# Side-chain changes in a minibinder against a DUF1579 protein

A cysteine sits among the hydrophobic side chains of a β-strand surface on the target, a DUF1579 domain-containing protein from Cyanobacteriota. An 80-residue minibinder lays its third and fourth helices across that surface. All structures and binding effects described here come from computation, and none has been measured.

Target sequence: MINVDTNHVPEIFTHHIGTWKGEYIKTDTKGHFSRSFWGSFTFNIEGINYDQVNYYEYADGGNLTLHFSGTFHEGILSMKSISYDDFSATAWDSGENTIIFRAEKTQNNDKILFLEMINLITPTHRVRCTQAFKNGVFDGVSFIEETKS

Starting binder sequence: MTVKEKIIKLLDEYSDFFGDEEKIEEVKKILSELSEYHLLILYYVMKADVFFVKMEPDNEQIKYGPKQSINLAFILKKAE

Here is the predicted structure of the unmutated complex.
Amino acid sequence: MINVDTNHVPEIFTHHIGTWKGEYIKTDTKGHFSRSFWGSFTFNIEGINYDQVNYYEYADGGNLTLHFSGTFHEGILSMKSISYDDFSATAWDSGENTIIFRAEKTQNNDKILFLEMINLITPTHRVRCTQAFKNGVFDGVSFIEETKS
Amino acid sequence: MTVKEKIIKLLDEYSDFFGDEEKIEEVKKILSELSEYHLLILYYVMKADVFFVKMEPDNEQIKYGPKQSINLAFILKKAE
Repeated sequence: MINVDTNHVPEIFTHHIGTWKGEYIKTDTKGHFSRSFWGSFTFNIEGINYDQVNYYEYADGGNLTLHFSGTFHEGILSMKSISYDDFSATAWDSGENTIIFRAEKTQNNDKILFLEMINLITPTHRVRCTQAFKNGVFDGVSFIEETKS
Repeated sequence: MTVKEKIIKLLDEYSDFFGDEEKIEEVKKILSELSEYHLLILYYVMKADVFFVKMEPDNEQIKYGPKQSINLAFILKKAE
């Protein structure tokens, strides 16, 4: 079933193929803690091509769907989004069942940096921790514990 | 290793990133009071903070992360 180019795609990425669900927990810059929203994240790889759909549900009943695509080249994933004009990201295998993800976007003239560590705990359980920076200033942390369906 | 033991190892190995030795020792003492769920949150936040400082050591804003995770530990304790 999996048609993945093993010369370009690190094996760890193939273990993330599928749909993952969890609830975000966020802190502000002072460490004030809140449960924020629920997410469903679908990852797929075909050859060197990567596709990702993020579906978010918020406490007020709102929702959002974001689409990302990218390609693997020499073990590095490079991503863009059709949902954001200035989004770009890279991801790579850092060993120890961990993927590192670094993304940038511009939103309302602010430069946003996301640094994320994705830890595969078991074949169906992962944890992601994301630090956000706005214009070079720390803007908070989000944490999500996910289960694969 | 338990999650608590993993947190202690990070705090010891990267104490310069986390900063204030007195606060580090206070965090170690409260770990026994945290639920396993809160320990998991704290561990992965601290692990990520350490990793990102190592990845971009010249970025002064990223160096704030580990210090913030010290404060997170006390916030999580209060949330118990």

Each variant is built on the working design, the best so far, and compared with it. Residues belong to the binder unless marked as the target's.

## V45F/K47W

The predicted affinity conferred by V45F/K47W trails that of the starting design. In helix 3, V45 rests against target C129 and V141, while K47 lies along target M117 and hydrogen-bonds to target N119. The variant has no reliable pose, but two bulky rings may crowd these sites.

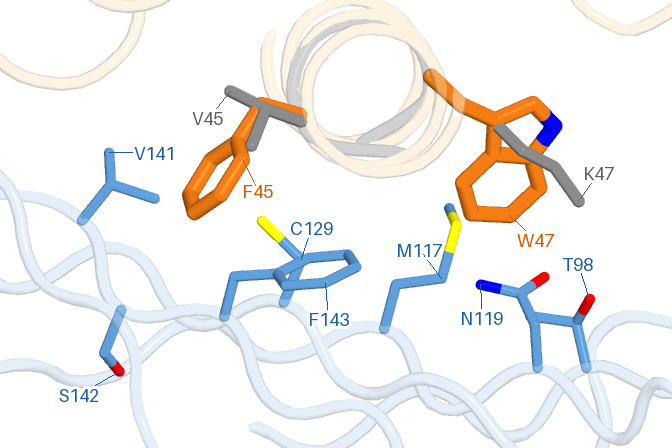
V45F/K47W is laid onto the earlier pose, with old side chains gray, new ones orange and target residues, including M117, N119 and C129, blue. The close-ups each come from a single predicted structure, whose polar contacts are dashed; the discussion ignores those that don't recur across predictions.

## K47T/F51M

In the K47T/F51M variant, modelled recognition of the target is poorer. F51, also in helix 3, originally covers target S94, I100 and M117. The new contacts are uncertain, though threonine is probably too short for lysine's hydrogen bond, and methionine lacks phenylalanine's flat face.

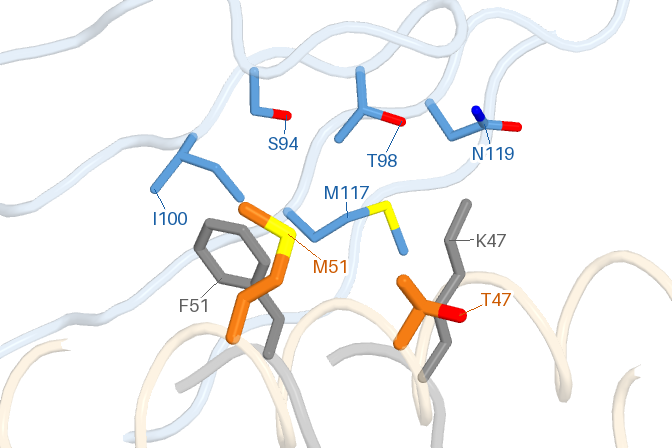
K47T/F51M is shown with target S94, I100, M117 and N119.

## A48K/M55T/Q61E

The A48K/M55T/Q61E variant is expected to bind less strongly. Beforehand, A48 faces target M117 and C129, M55 touches target W92, and Q61 in helix 4 meets target F133, G136 and V137. Burying lysine's charge could be costly, but the variant cannot be placed with confidence, and any of the changes may contribute.

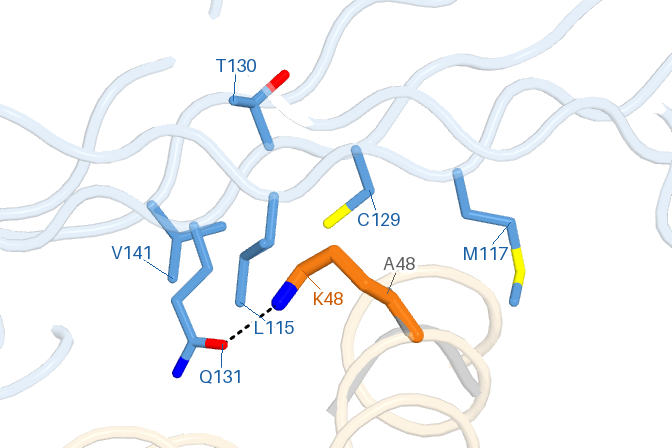
A48K is shown with target L115, M117, C129 and Q131.

## Y44R/V45Q

Y44R/V45Q, compared with the working design, is predicted to reduce affinity. Y44 in helix 3 spans target N119, I121, V127 and F143, beside V45's site. No dependable pose emerges, although charged and polar replacements plausibly suit this largely nonpolar patch less well.

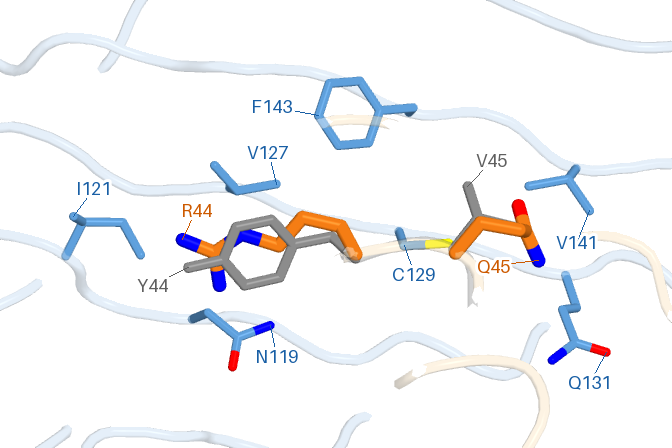
Y44R/V45Q is laid onto the earlier pose near target N119, V127, V141 and F143.

## A48I/Q68M

The computed affinity conferred by A48I/Q68M far exceeds that of the working design. Isoleucine keeps alanine's contacts with target M117 and C129 and extends to target L115 and E116. In helix 4, M68 meets target F138 as glutamine did, but offers the ring a less polar partner. Either change could explain the gain, and both are carried forward.

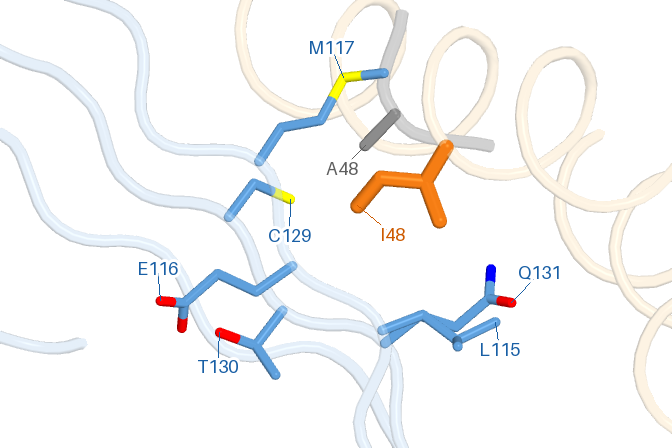
A48I is shown with target L115, E116, M117 and C129.

## V45F/I48S

In the V45F/I48S variant, predicted recognition is far poorer. F45 reaches beyond target V141 to C129, S142 and F143, whereas S48 retains only target M117. The ring's wider reach may fail to offset the packing lost at 48, or may itself strain the fit.

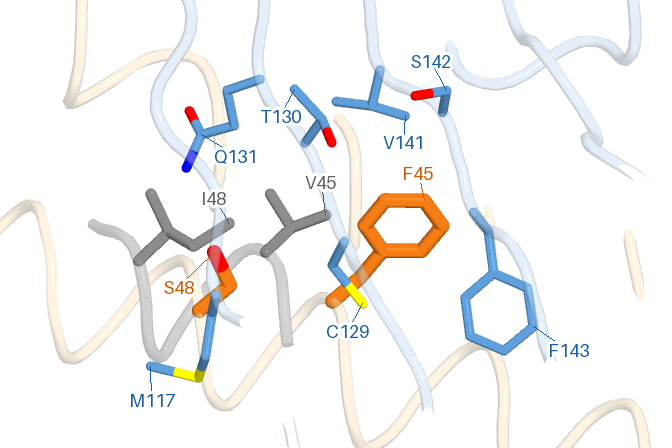
V45F/I48S is shown with target M117, C129, V141 and F143.

## F51L/F52M

The F51L/F52M variant is expected to bind much less strongly. L51 keeps target I100 but loses target W92, S94 and M117. M52 holds target R102 and L115 while trading target I100 for W92, and Q61 loses a hydrogen bond to the backbone of target G136. The paired rings seem to cover this surface better than aliphatic chains do.

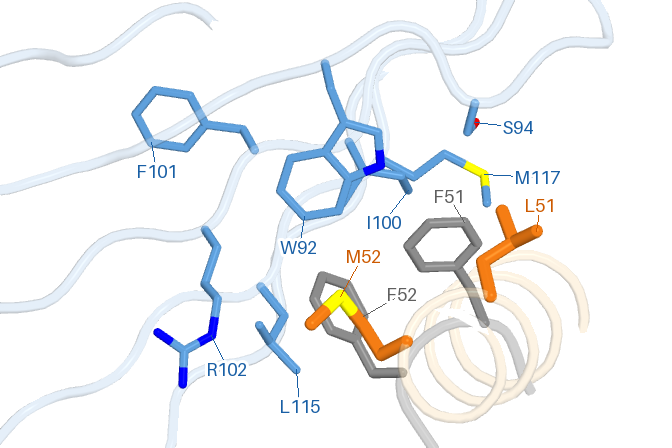
F51L/F52M is shown with target W92, I100, R102 and L115.

## I48R/F51N/L76F

I48R/F51N/L76F is predicted to reduce affinity sharply relative to the working design. I48 and F51 both adjoin target M117, and L76 in helix 4 leans on target F33. The variant's placement is unresolved, but a charge and an amide in the hydrophobic centre are likely liabilities.

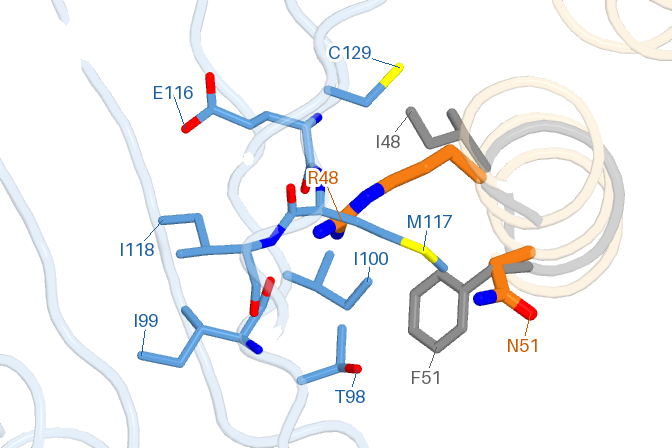
I48R/F51N is laid onto the earlier pose near target I100, M117 and C129.

## V45L/Y64K

The predicted affinity conferred by V45L/Y64K exceeds that of the working design. L45 keeps target V141 and adds target Q131. In helix 4, Y64 has no steady partner by this point, whereas K64 hydrogen-bonds to the backbone of target G136. Leucine's modest extra reach, the new bond or both may help, and both changes join the working design.

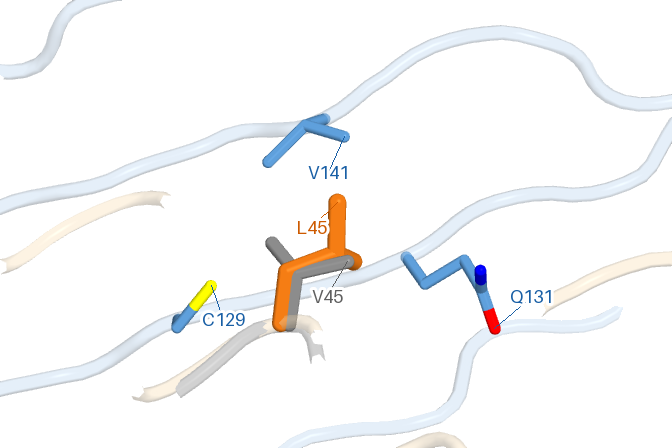
V45L is shown with target C129, Q131 and V141.

## E56Y/I75D

In the E56Y/I75D variant, modelled recognition is much poorer. Loop residue E56 forms a salt bridge with target R102, which tyrosine only brushes. I75 in helix 4 lies against target G31 and H32, while the short aspartate merely grazes target K30 and G31. Losing the charge pair and that packing could both matter.

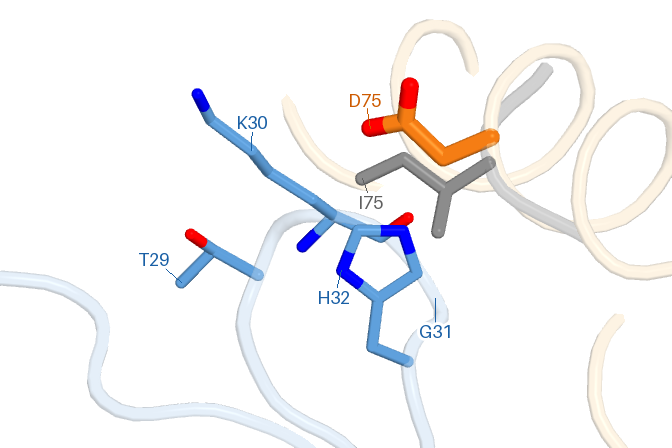
I75D is shown with target K30, G31 and H32.

## V3Y/I48A/I75E

The V3Y/I48A/I75E variant is expected to bind more strongly. E75 keeps target G31 and H32 and adds target F33, suggesting that glutamate has reach that aspartate lacks. Y3 in helix 1 skims target I121, where valine made no steady contact.

A48 retreats to target M117 alone, while L45 picks up target C129. Leucine may therefore make isoleucine at 48 dispensable, although no change is isolated here. All three are carried forward.

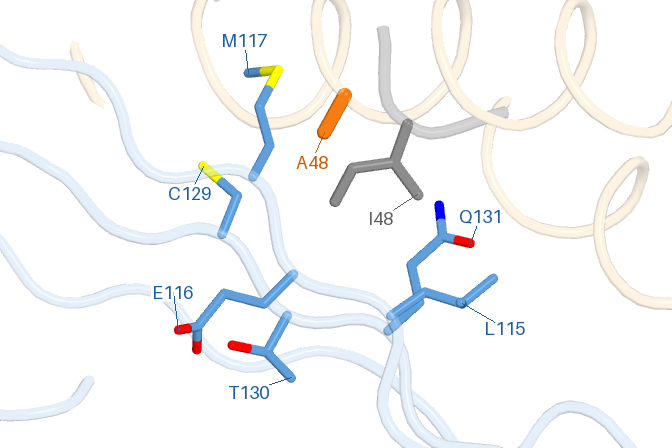
I48A is shown with target L115, E116, M117 and C129.

## Y44R/Q61E

Y44R/Q61E, compared with the working design, is predicted to reduce affinity greatly. R44 hydrogen-bonds to target N119, keeps target V127 and swaps target I121 for F143. E61 retains glutamine's contacts, including a hydrogen bond to the backbone of target F138. Some packing is lost elsewhere, but contacts hardly explain so large a drop. Stripping water from the new charges may contribute.

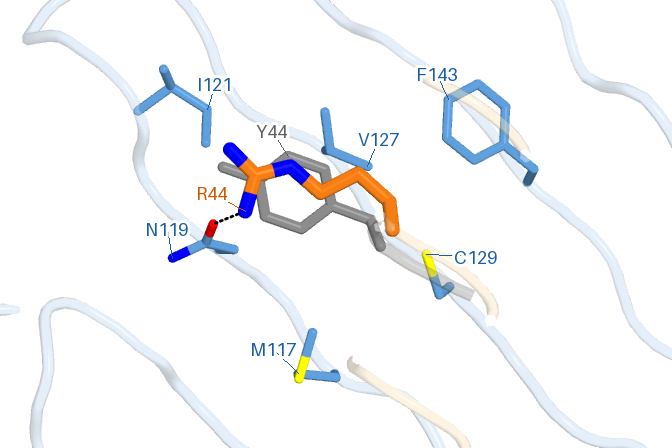
Y44R is shown with target N119, I121, V127 and F143.

## L40V/K64R

The computed affinity conferred by L40V/K64R roughly equals that of the working design. In helix 3, valine only just reaches target F143 and E145, which leucine contacts fully. R64 lies against target F138 as lysine does. These conservative changes appear tolerated together, but neither is kept.

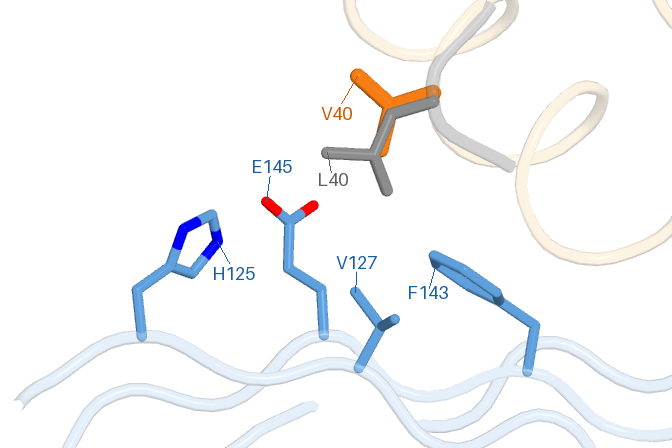
L40V is shown with target H125, V127, F143 and E145.

## F51E/N71Y

In the F51E/N71Y variant, predicted recognition is poorer. E51 hydrogen-bonds to target S94 but gives up the ring's contact with target I100. Position 71 in helix 4 stays at the fringe, near target K30. The hydrogen bond probably does not repay the lost hydrophobic cover.

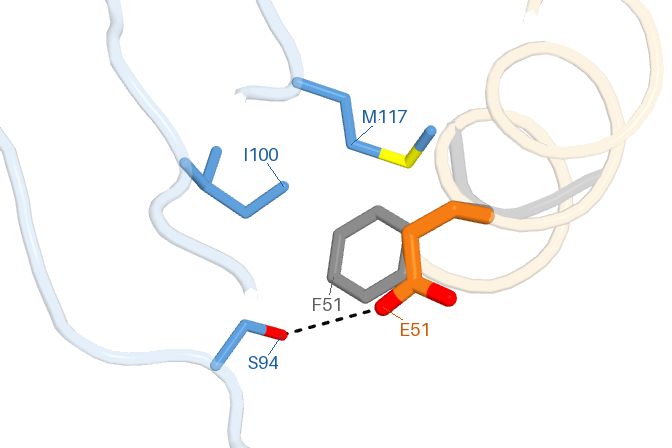
F51E is shown with target S94, I100 and M117.

## L45F/F51G/L72V

The L45F/F51G/L72V variant is expected to bind less strongly. F45 keeps target V141 and F143 but loses target C129. G51 leaves target S94 and I100, and V72 in helix 4 no longer reaches target F33. Thinner packing is a plausible cause, and glycine may also destabilize helix 3.

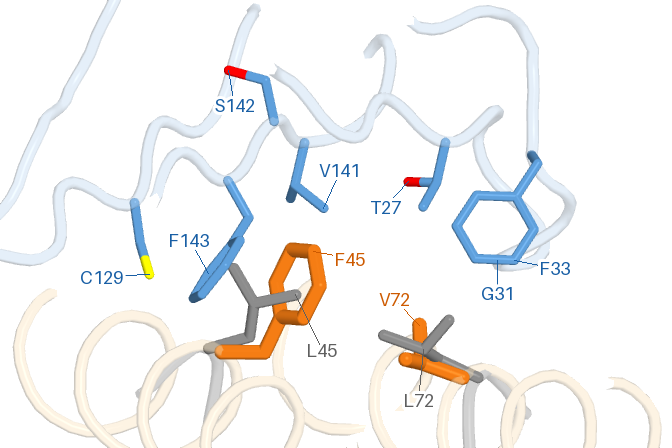
L45F/L72V is shown with target G31, F33, C129, V141 and F143.

## I41M/Y44Q

I41M/Y44Q is predicted to leave affinity about level with the working design. In helix 3, M41 keeps target F143 and adds target I25. Q44 loses target I121 but holds target V127 and hydrogen-bonds to target N119. A neutral polar residue thus seems acceptable at 44, unless methionine masks a loss. The working design is unchanged.

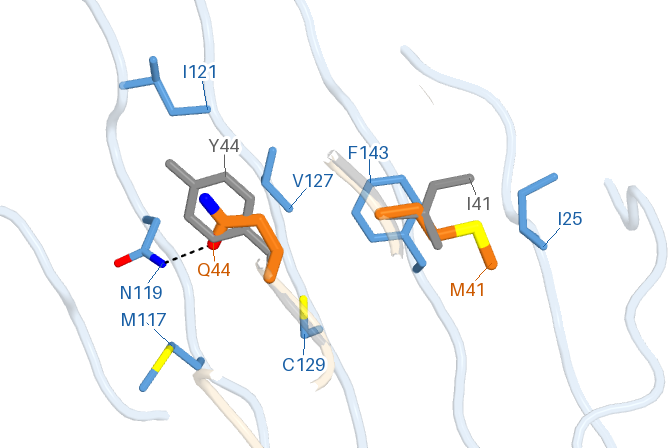
I41M/Y44Q is shown with target I25, N119, V127 and F143.

## The resulting design and what the target wants

The best design overall carries V3Y/V45L/Y64K/Q68M/I75E. Its predicted binding is far better than the start's, and its interface is modelled with confidence.

Final sequence: MTYKEKIIKLLDEYSDFFGDEEKIEEVKKILSELSEYHLLILYYLMKADVFFVKMEPDNEQIKKGPKMSINLAFELKKAE

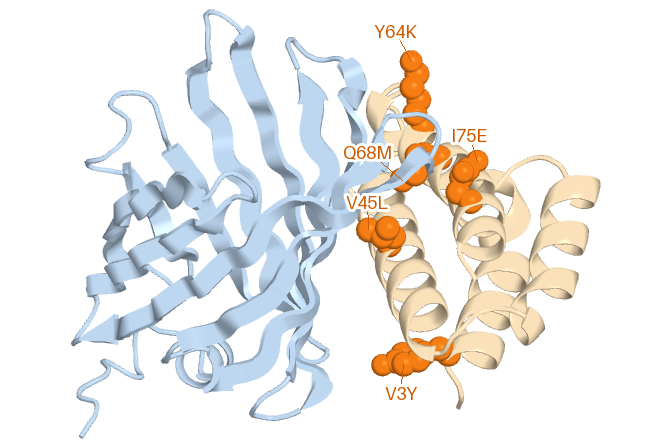
The final complex is shown with the target pale blue, the binder pale orange and side chains that differ from the start as orange spheres.

The predictions favor a hydrophobic face on helix 3, covering target I100, L115, M117, C129 and V141. That means leucine at 45, alanine or isoleucine at 48, and phenylalanines at 51 and 52. Around this core, neutral tyrosine or glutamine suits 44, while K47, D49 and Q61 hydrogen-bond to target N119, Q131 and the F138 backbone, respectively.

On helix 4, they favor lysine or arginine at 64 and methionine at 68, both against target F138. L72, E75 and L76 provide the reach to cover the stretch from target G31 to F33.

They disfavor phenylalanine or glutamine at 45, polar or charged residues at 48, arginine at 44, glutamate at 61 and every tested replacement of F51, as well as losing E56 while shortening 75 to aspartate. Because every variant combines changes, preferences that recur across variants deserve the most weight.